User: A phenylalanine sits on a helix of the Roadblock/LAMTOR2 domain-containing protein, between a tyrosine and a run of basic residues. What does a minibinder need to cover this site?

Target: MSSKTEMLNELLLDLSRASQGNVEASAVISKSQGLTICSHYPEGTDENLVPDEDVIAGRSTQIQEATRKVFKQLKRGPLVRMLIEGETGYVIICDAGADAILAVLTTKRANIGYMFFMMTRIAKRIEKVLS

Starting binder: MREVELSEEEQRRLLEILLGDPNIKAEPFYDSRGRRDAGFLTKPGDDDDIDNVAAVIAVDQDGRPVYFVQEEVLRRVRGLQ

Here is the predicted structure of the unmutated complex.
Amino acid sequence: MSSKTEMLNELLLDLSRASQGNVEASAVISKSQGLTICSHYPEGTDENLVPDEDVIAGRSTQIQEATRKVFKQLKRGPLVRMLIEGETGYVIICDAGADAILAVLTTKRANIGYMFFMMTRIAKRIEKVLS
Amino acid sequence: MREVELSEEEQRRLLEILLGDPNIKAEPFYDSRGRRDAGFLTKPGDDDDIDNVAAVIAVDQDGRPVYFVQEEVLRRVRGLQ
Repeated sequence: MSSKTEMLNELLLDLSRASQGNVEASAVISKSQGLTICSHYPEGTDENLVPDEDVIAGRSTQIQEATRKVFKQLKRGPLVRMLIEGETGYVIICDAGADAILAVLTTKRANIGYMFFMMTRIAKRIEKVLS
Repeated sequence: MREVELSEEEQRRLLEILLGDPNIKAEPFYDSRGRRDAGFLTKPGDDDDIDNVAAVIAVDQDGRPVYFVQEEVLRRVRGLQ
């Protein structure tokens, strides 16, 4: 019988495999604690090219919280997800239930619609594991 | 599941397989820009399980279709066993 951490690790591994090399890092983050619950770095990841899990957790939490406030001020409704485009890749952030954030760092080659679809499904699975 | 290049005949065959199976549902989704229609299909079962996704038909930045197809479905499209 798998522990919650093992189940979450399998979900992040599934997401990484589904991306065919376009996920560079992913994490499940506790909103209340601001800490990583689990993270996944695909095989062969150069640690000098991707941030460590504490950076991902802290910065993802910070920017999501700030963006929610902006969306309230701009009357754009509840925040559904964030897509942040950098020169070398994307950062995609969405909720995975009431207290978890799913954050994914991708290459620029990632298909955004495909990532949204897969992350939505993985986020629902994460919520079920943590509920 | 993998991103694949499909000939026009393979695209037709994919749609024939996906739309001909009463157990596969088509679910539209929209990218953040709001107007693109991209079909995706799931097998019956645990709808949240990535392994139950038969295919995703998405669009790239140029508006061209991009196909992500489960390995079993791809073999059927290509006539492989």

Reply: Every structure and outcome here is computed, and none is measured. At the start, binder V53 and V56 lie against that phenylalanine, target F117, while binder M1, V56 and F68 meet target Y114. Acidic binder residues pair with target R121, R125 and K128.

User: What does the binder mutation F40->I do?

Reply: F40, in strand 2, has no stable contact with the target. The design scores below the start and has no reliable docked position. The ring may support the binder's own fold.

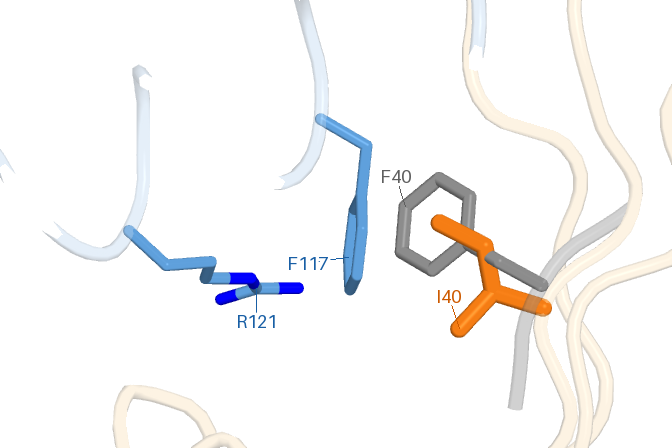
F40->I near target F117 and R121, with the old side chain gray, the new one orange and target residues blue. Only one of the repeated predictions is pictured each time, with dashes for its possible hydrogen bonds; the text follows the consensus of the predictions, so the two can differ.

User: And V53->W?

Reply: This loop valine rests on target F117. Tryptophan is predicted to impair binding. No convincing complex forms, perhaps because the indole is too bulky.

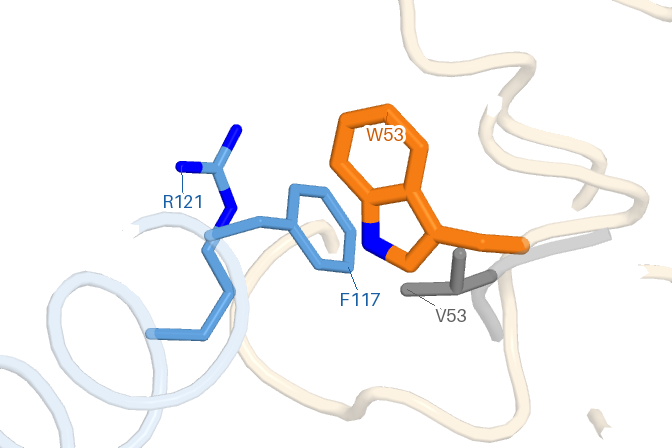
V53->W beside target F117 and R121.

User: What about D51->H?

Reply: D51, in the same loop, makes no lasting target contact. Histidine comes out ahead, and this design becomes the incumbent, the base for further mutations. H51 lies against target D14, so removing a like charge plausibly helps. Binder I50 also reaches target R121, and binder D46 replaces D49 in pairing with target R125.

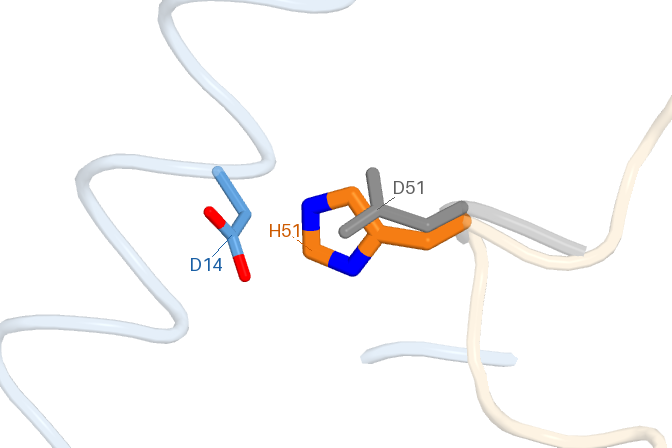
D51->H beside target D14.

User: F68->K?

Reply: F68, in strand 4, covers target N111 and Y114. Lysine is predicted to be very damaging. The binder's placement becomes uncertain, probably because a flexible, charged chain cannot replace an aromatic face.

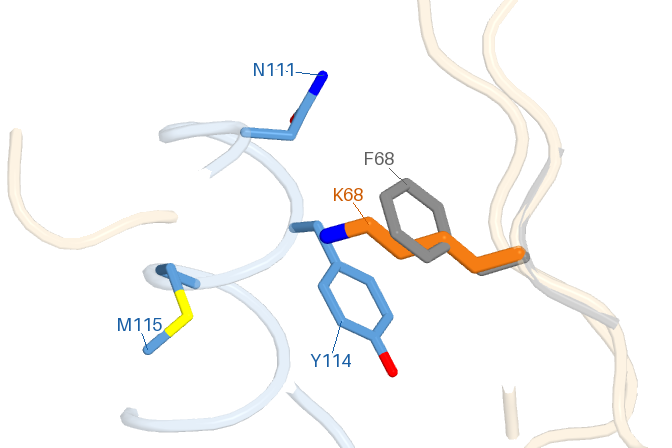
F68->K laid onto the earlier pose, with target N111, Y114 and M115.

User: How does G39->S fare?

Reply: G39, in strand 2, grazes target F117. Serine scores far below the incumbent, with no dependable binding mode. There may be no room for a side chain here.

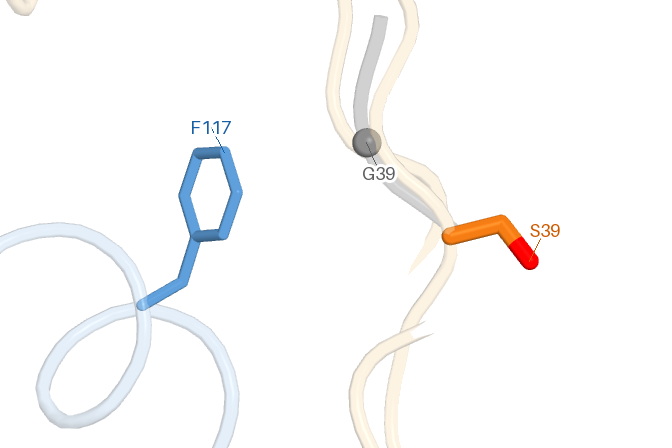
G39->S beside target F117.

User: And I50->W?

Reply: This loop isoleucine nestles among target D14, M118, R121 and I122. Tryptophan falls far behind in the prediction. Docking is unresolved, suggesting that this niche cannot take a large, rigid ring.

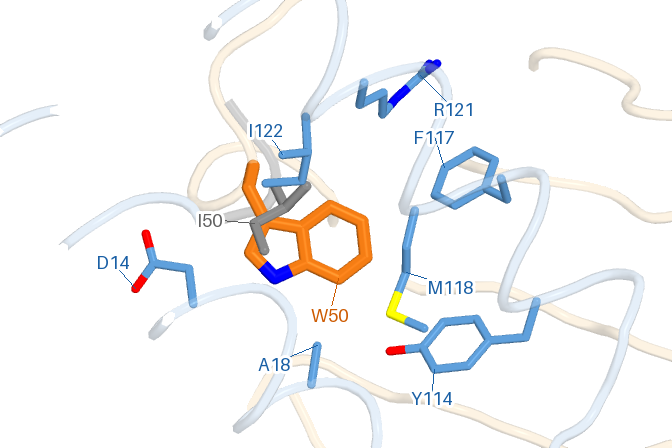
I50->W among target D14, A18, Y114, F117, M118, R121 and I122.

User: What happens with H51->Y?

Reply: H51 leans on target D14. Tyrosine is predicted to impair binding severely. It keeps that contact and even adds a hydrogen bond to D14, so the contacts do not explain the result.

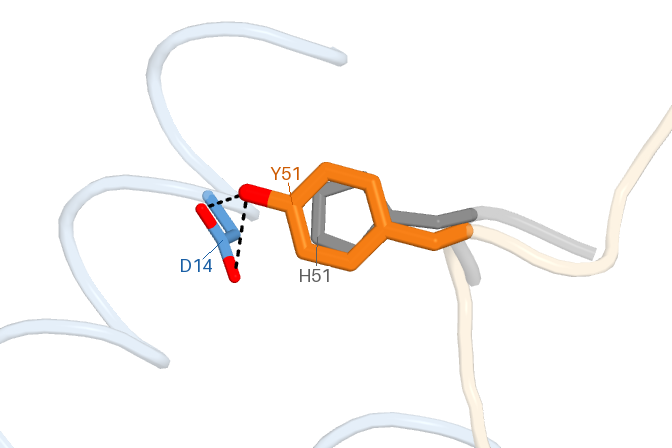
H51->Y beside target D14.

User: F29->P?

Reply: F29, in strand 1, lies over target G113 and F117. Proline is predicted to be tolerated, scoring about level, so the incumbent stays. P29 has no persistent target contact, which suggests that the ring's packing is dispensable.

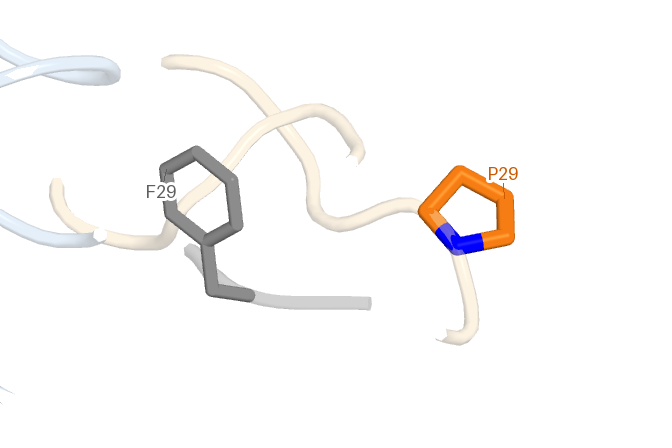
F29->P, with the old binder laid onto the new pose.

User: What about S32->H?

Reply: This loop serine touches target F116. Histidine is predicted to improve binding and joins H51 in the incumbent. It reaches target L83 and I112 as well as F116, so the ring probably covers hydrophobic surface that serine is too small to span.

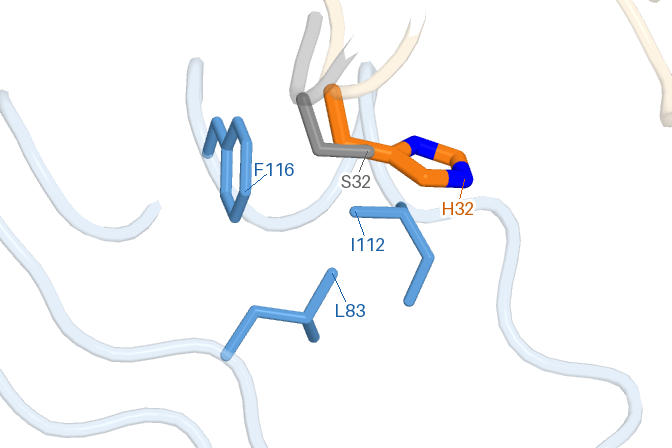
S32->H with target L83, I112 and F116.

User: And L41->W?

Reply: L41, in strand 2, brushes target R121. The design scores far below the incumbent. W41 finds no steady partner, binder F29 shifts from target F117 to F116, binder H32 loses target L83, and contacts at target Q20 rearrange. The added bulk may disturb how the sheet sits.

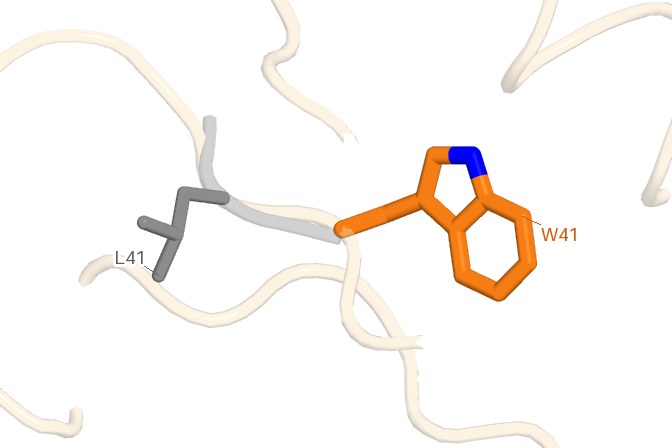
L41->W, with the old binder laid onto the new pose.

User: How about G39->A?

Reply: The glycine lightly touches target F117. Alanine is predicted to be highly damaging. As with serine, no trustworthy complex emerges, suggesting that even a methyl group crowds this spot or that the backbone needs glycine.

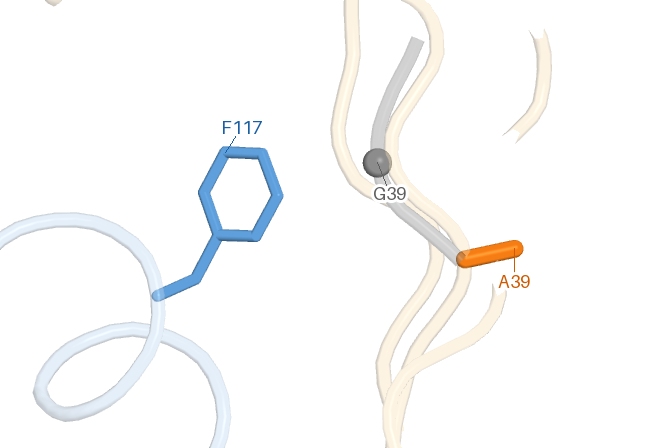
G39->A laid onto the earlier pose, with target F117.

User: D48->E?

Reply: This loop aspartate sits against target K124 and R125 and forms a salt bridge with K128. Glutamate comes out behind. It retains those interactions and adds packing on K128, so the contacts offer no clear reason.

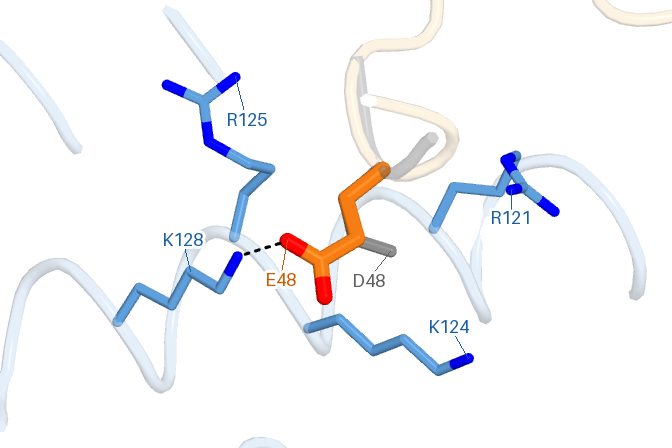
D48->E with target R121, K124, R125 and K128.

User: What does D37->Q do?

Reply: D37, in strand 2, skims target G113. Glutamine is predicted to be strongly advantageous and is carried forward with both histidines. Q37 makes only light contact with target N111, G113 and Y114. Elsewhere, binder D48 reaches target R121, binder F68 reaches target Q20, and the backbone hydrogen bond to Q20 passes from binder E3 to M1. A neutral amide may be easier to shield from water than a carboxylate.

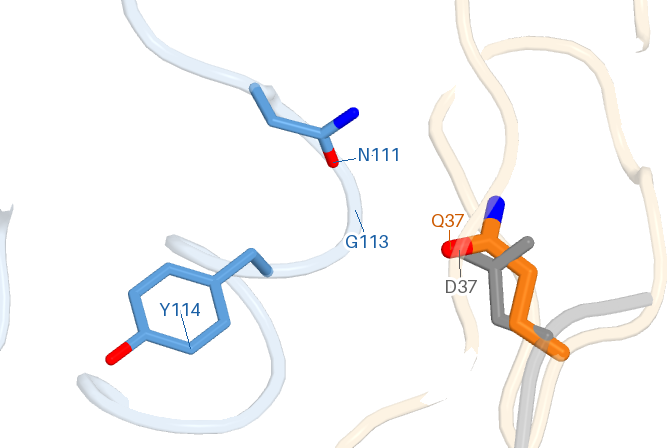
D37->Q with target N111, G113 and Y114.

User: And H51->Q?

Reply: In the incumbent, H51 both touches and hydrogen-bonds to target D14. Glutamine scores about the same, and histidine stays. Q51 hardly meets D14, so avoiding a negative charge may matter more than close contact, although tyrosine shows that not every neutral residue suits.

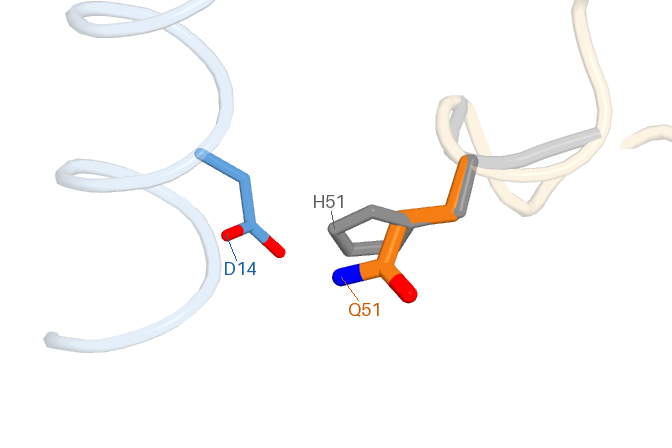
H51->Q beside target D14.

User: Y30->F?

Reply: Y30, in strand 1, just reaches target F116. The mutation is predicted to be tolerated, leaving the incumbent in place. Phenylalanine makes the same glancing contact, so the hydroxyl seems unimportant.

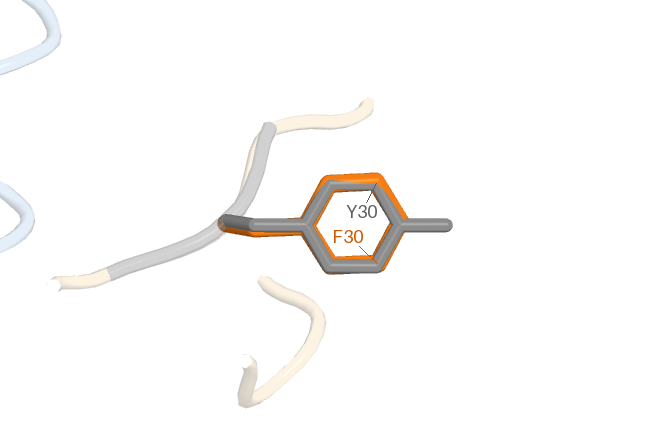
Y30->F in close-up.

User: What about M1->R?

Reply: The binder's first residue rests on target Y114 and makes a backbone hydrogen bond to target Q20. Arginine comes out far behind. It only grazes target A18, Q20, Y114 and M118, and the hydrogen bond reverts to binder E3. Binder H51 and F68 lose their packing on target D14 and Q20, respectively. Methionine's nonpolar chain probably suits this surface better than a charged one.

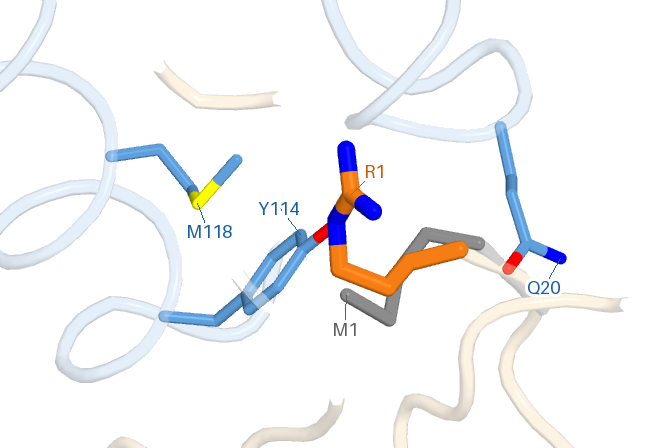
M1->R with target Q20, Y114 and M118.

User: And E3->R?

Reply: E3, in the N-terminal loop, lies against target Q20. The design scores level with the incumbent and is not adopted. Arginine keeps the contact, suggesting that charge matters little here.

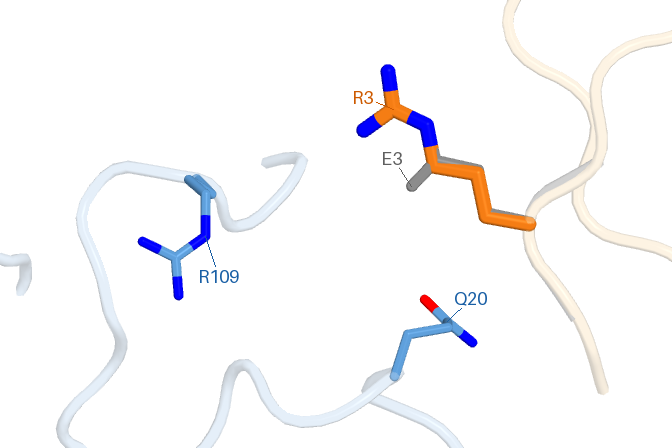
E3->R with target Q20 and R109.

User: How does A58->L fare?

Reply: A58, in strand 3, makes faint contact with target N111. Leucine is predicted to impair binding greatly. It presses on target G113 and Y114, but binder V59 loses its backbone hydrogen bond to N111, and contacts at target Q20 reshuffle. The larger side chain may wedge the strand away.

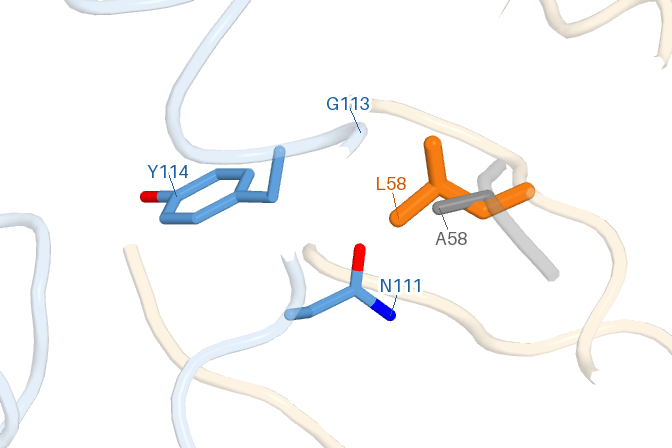
A58->L with target N111, G113 and Y114.

User: E3->Q?

Reply: Here again the glutamate touches target Q20. The prediction is essentially unchanged, and the incumbent stands. Glutamine makes the same contact, consistent with a position indifferent to charge.

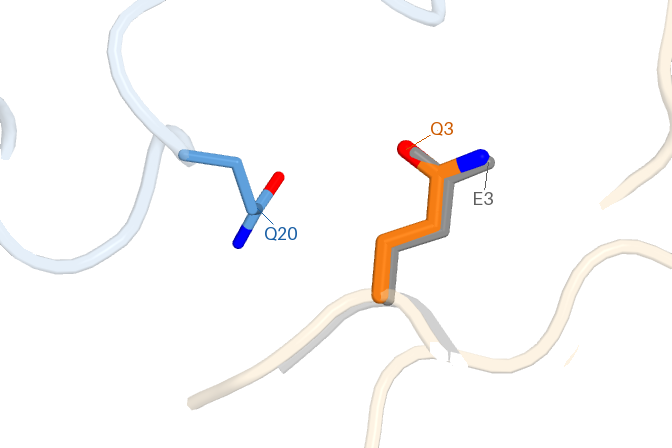
E3->Q beside target Q20.

User: Which design is best overall?

Reply: The one carrying S32->H + D37->Q + D51->H, which scores far above the start and has a confidently predicted interface.

Its sequence: MREVELSEEEQRRLLEILLGDPNIKAEPFYDHRGRRQAGFLTKPGDDDDIHNVAAVIAVDQDGRPVYFVQEEVLRRVRGLQ

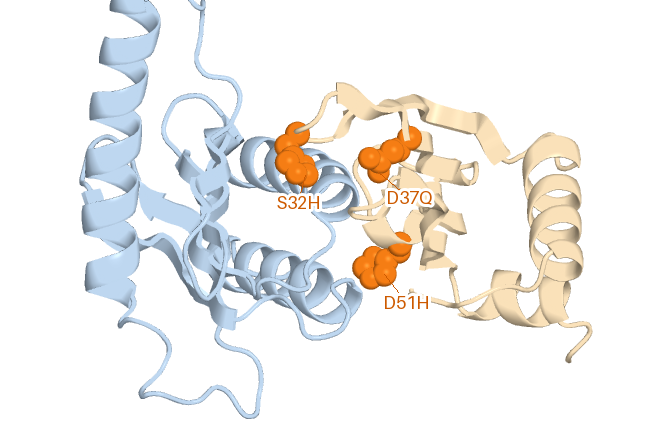
The whole final complex, with the target pale blue, the binder pale orange and side chains that differ from the start as orange spheres.

User: So what does this target want from a binder?

Reply: The predictions favor closely fitted nonpolar side chains along the target helix: binder M1, V56 and the aromatic F68 around target Y114, binder V53 and V56 on target F117, and binder I50 against target M118 and I122. Acidic binder residues E27, D46 and D48 meet the basic stretch of target R121, R125 and K128, with aspartate preferred to glutamate at 48.

Around that core, they favor histidine at binder position 32 over the target's F116 patch, glutamine at 37 near target G113, and histidine or glutamine at 51 opposite target D14. Binder positions 3, 29 and 30 accept the substitutions tried.

They also favor keeping binder G39, F40 and a small residue at 58, beside the backbone hydrogen bond from binder V59 to target N111. In the binder, they argue against aspartate at 37 or 51, tyrosine at 51, arginine at 1, lysine at 68, and tryptophan at 41, 50 or 53.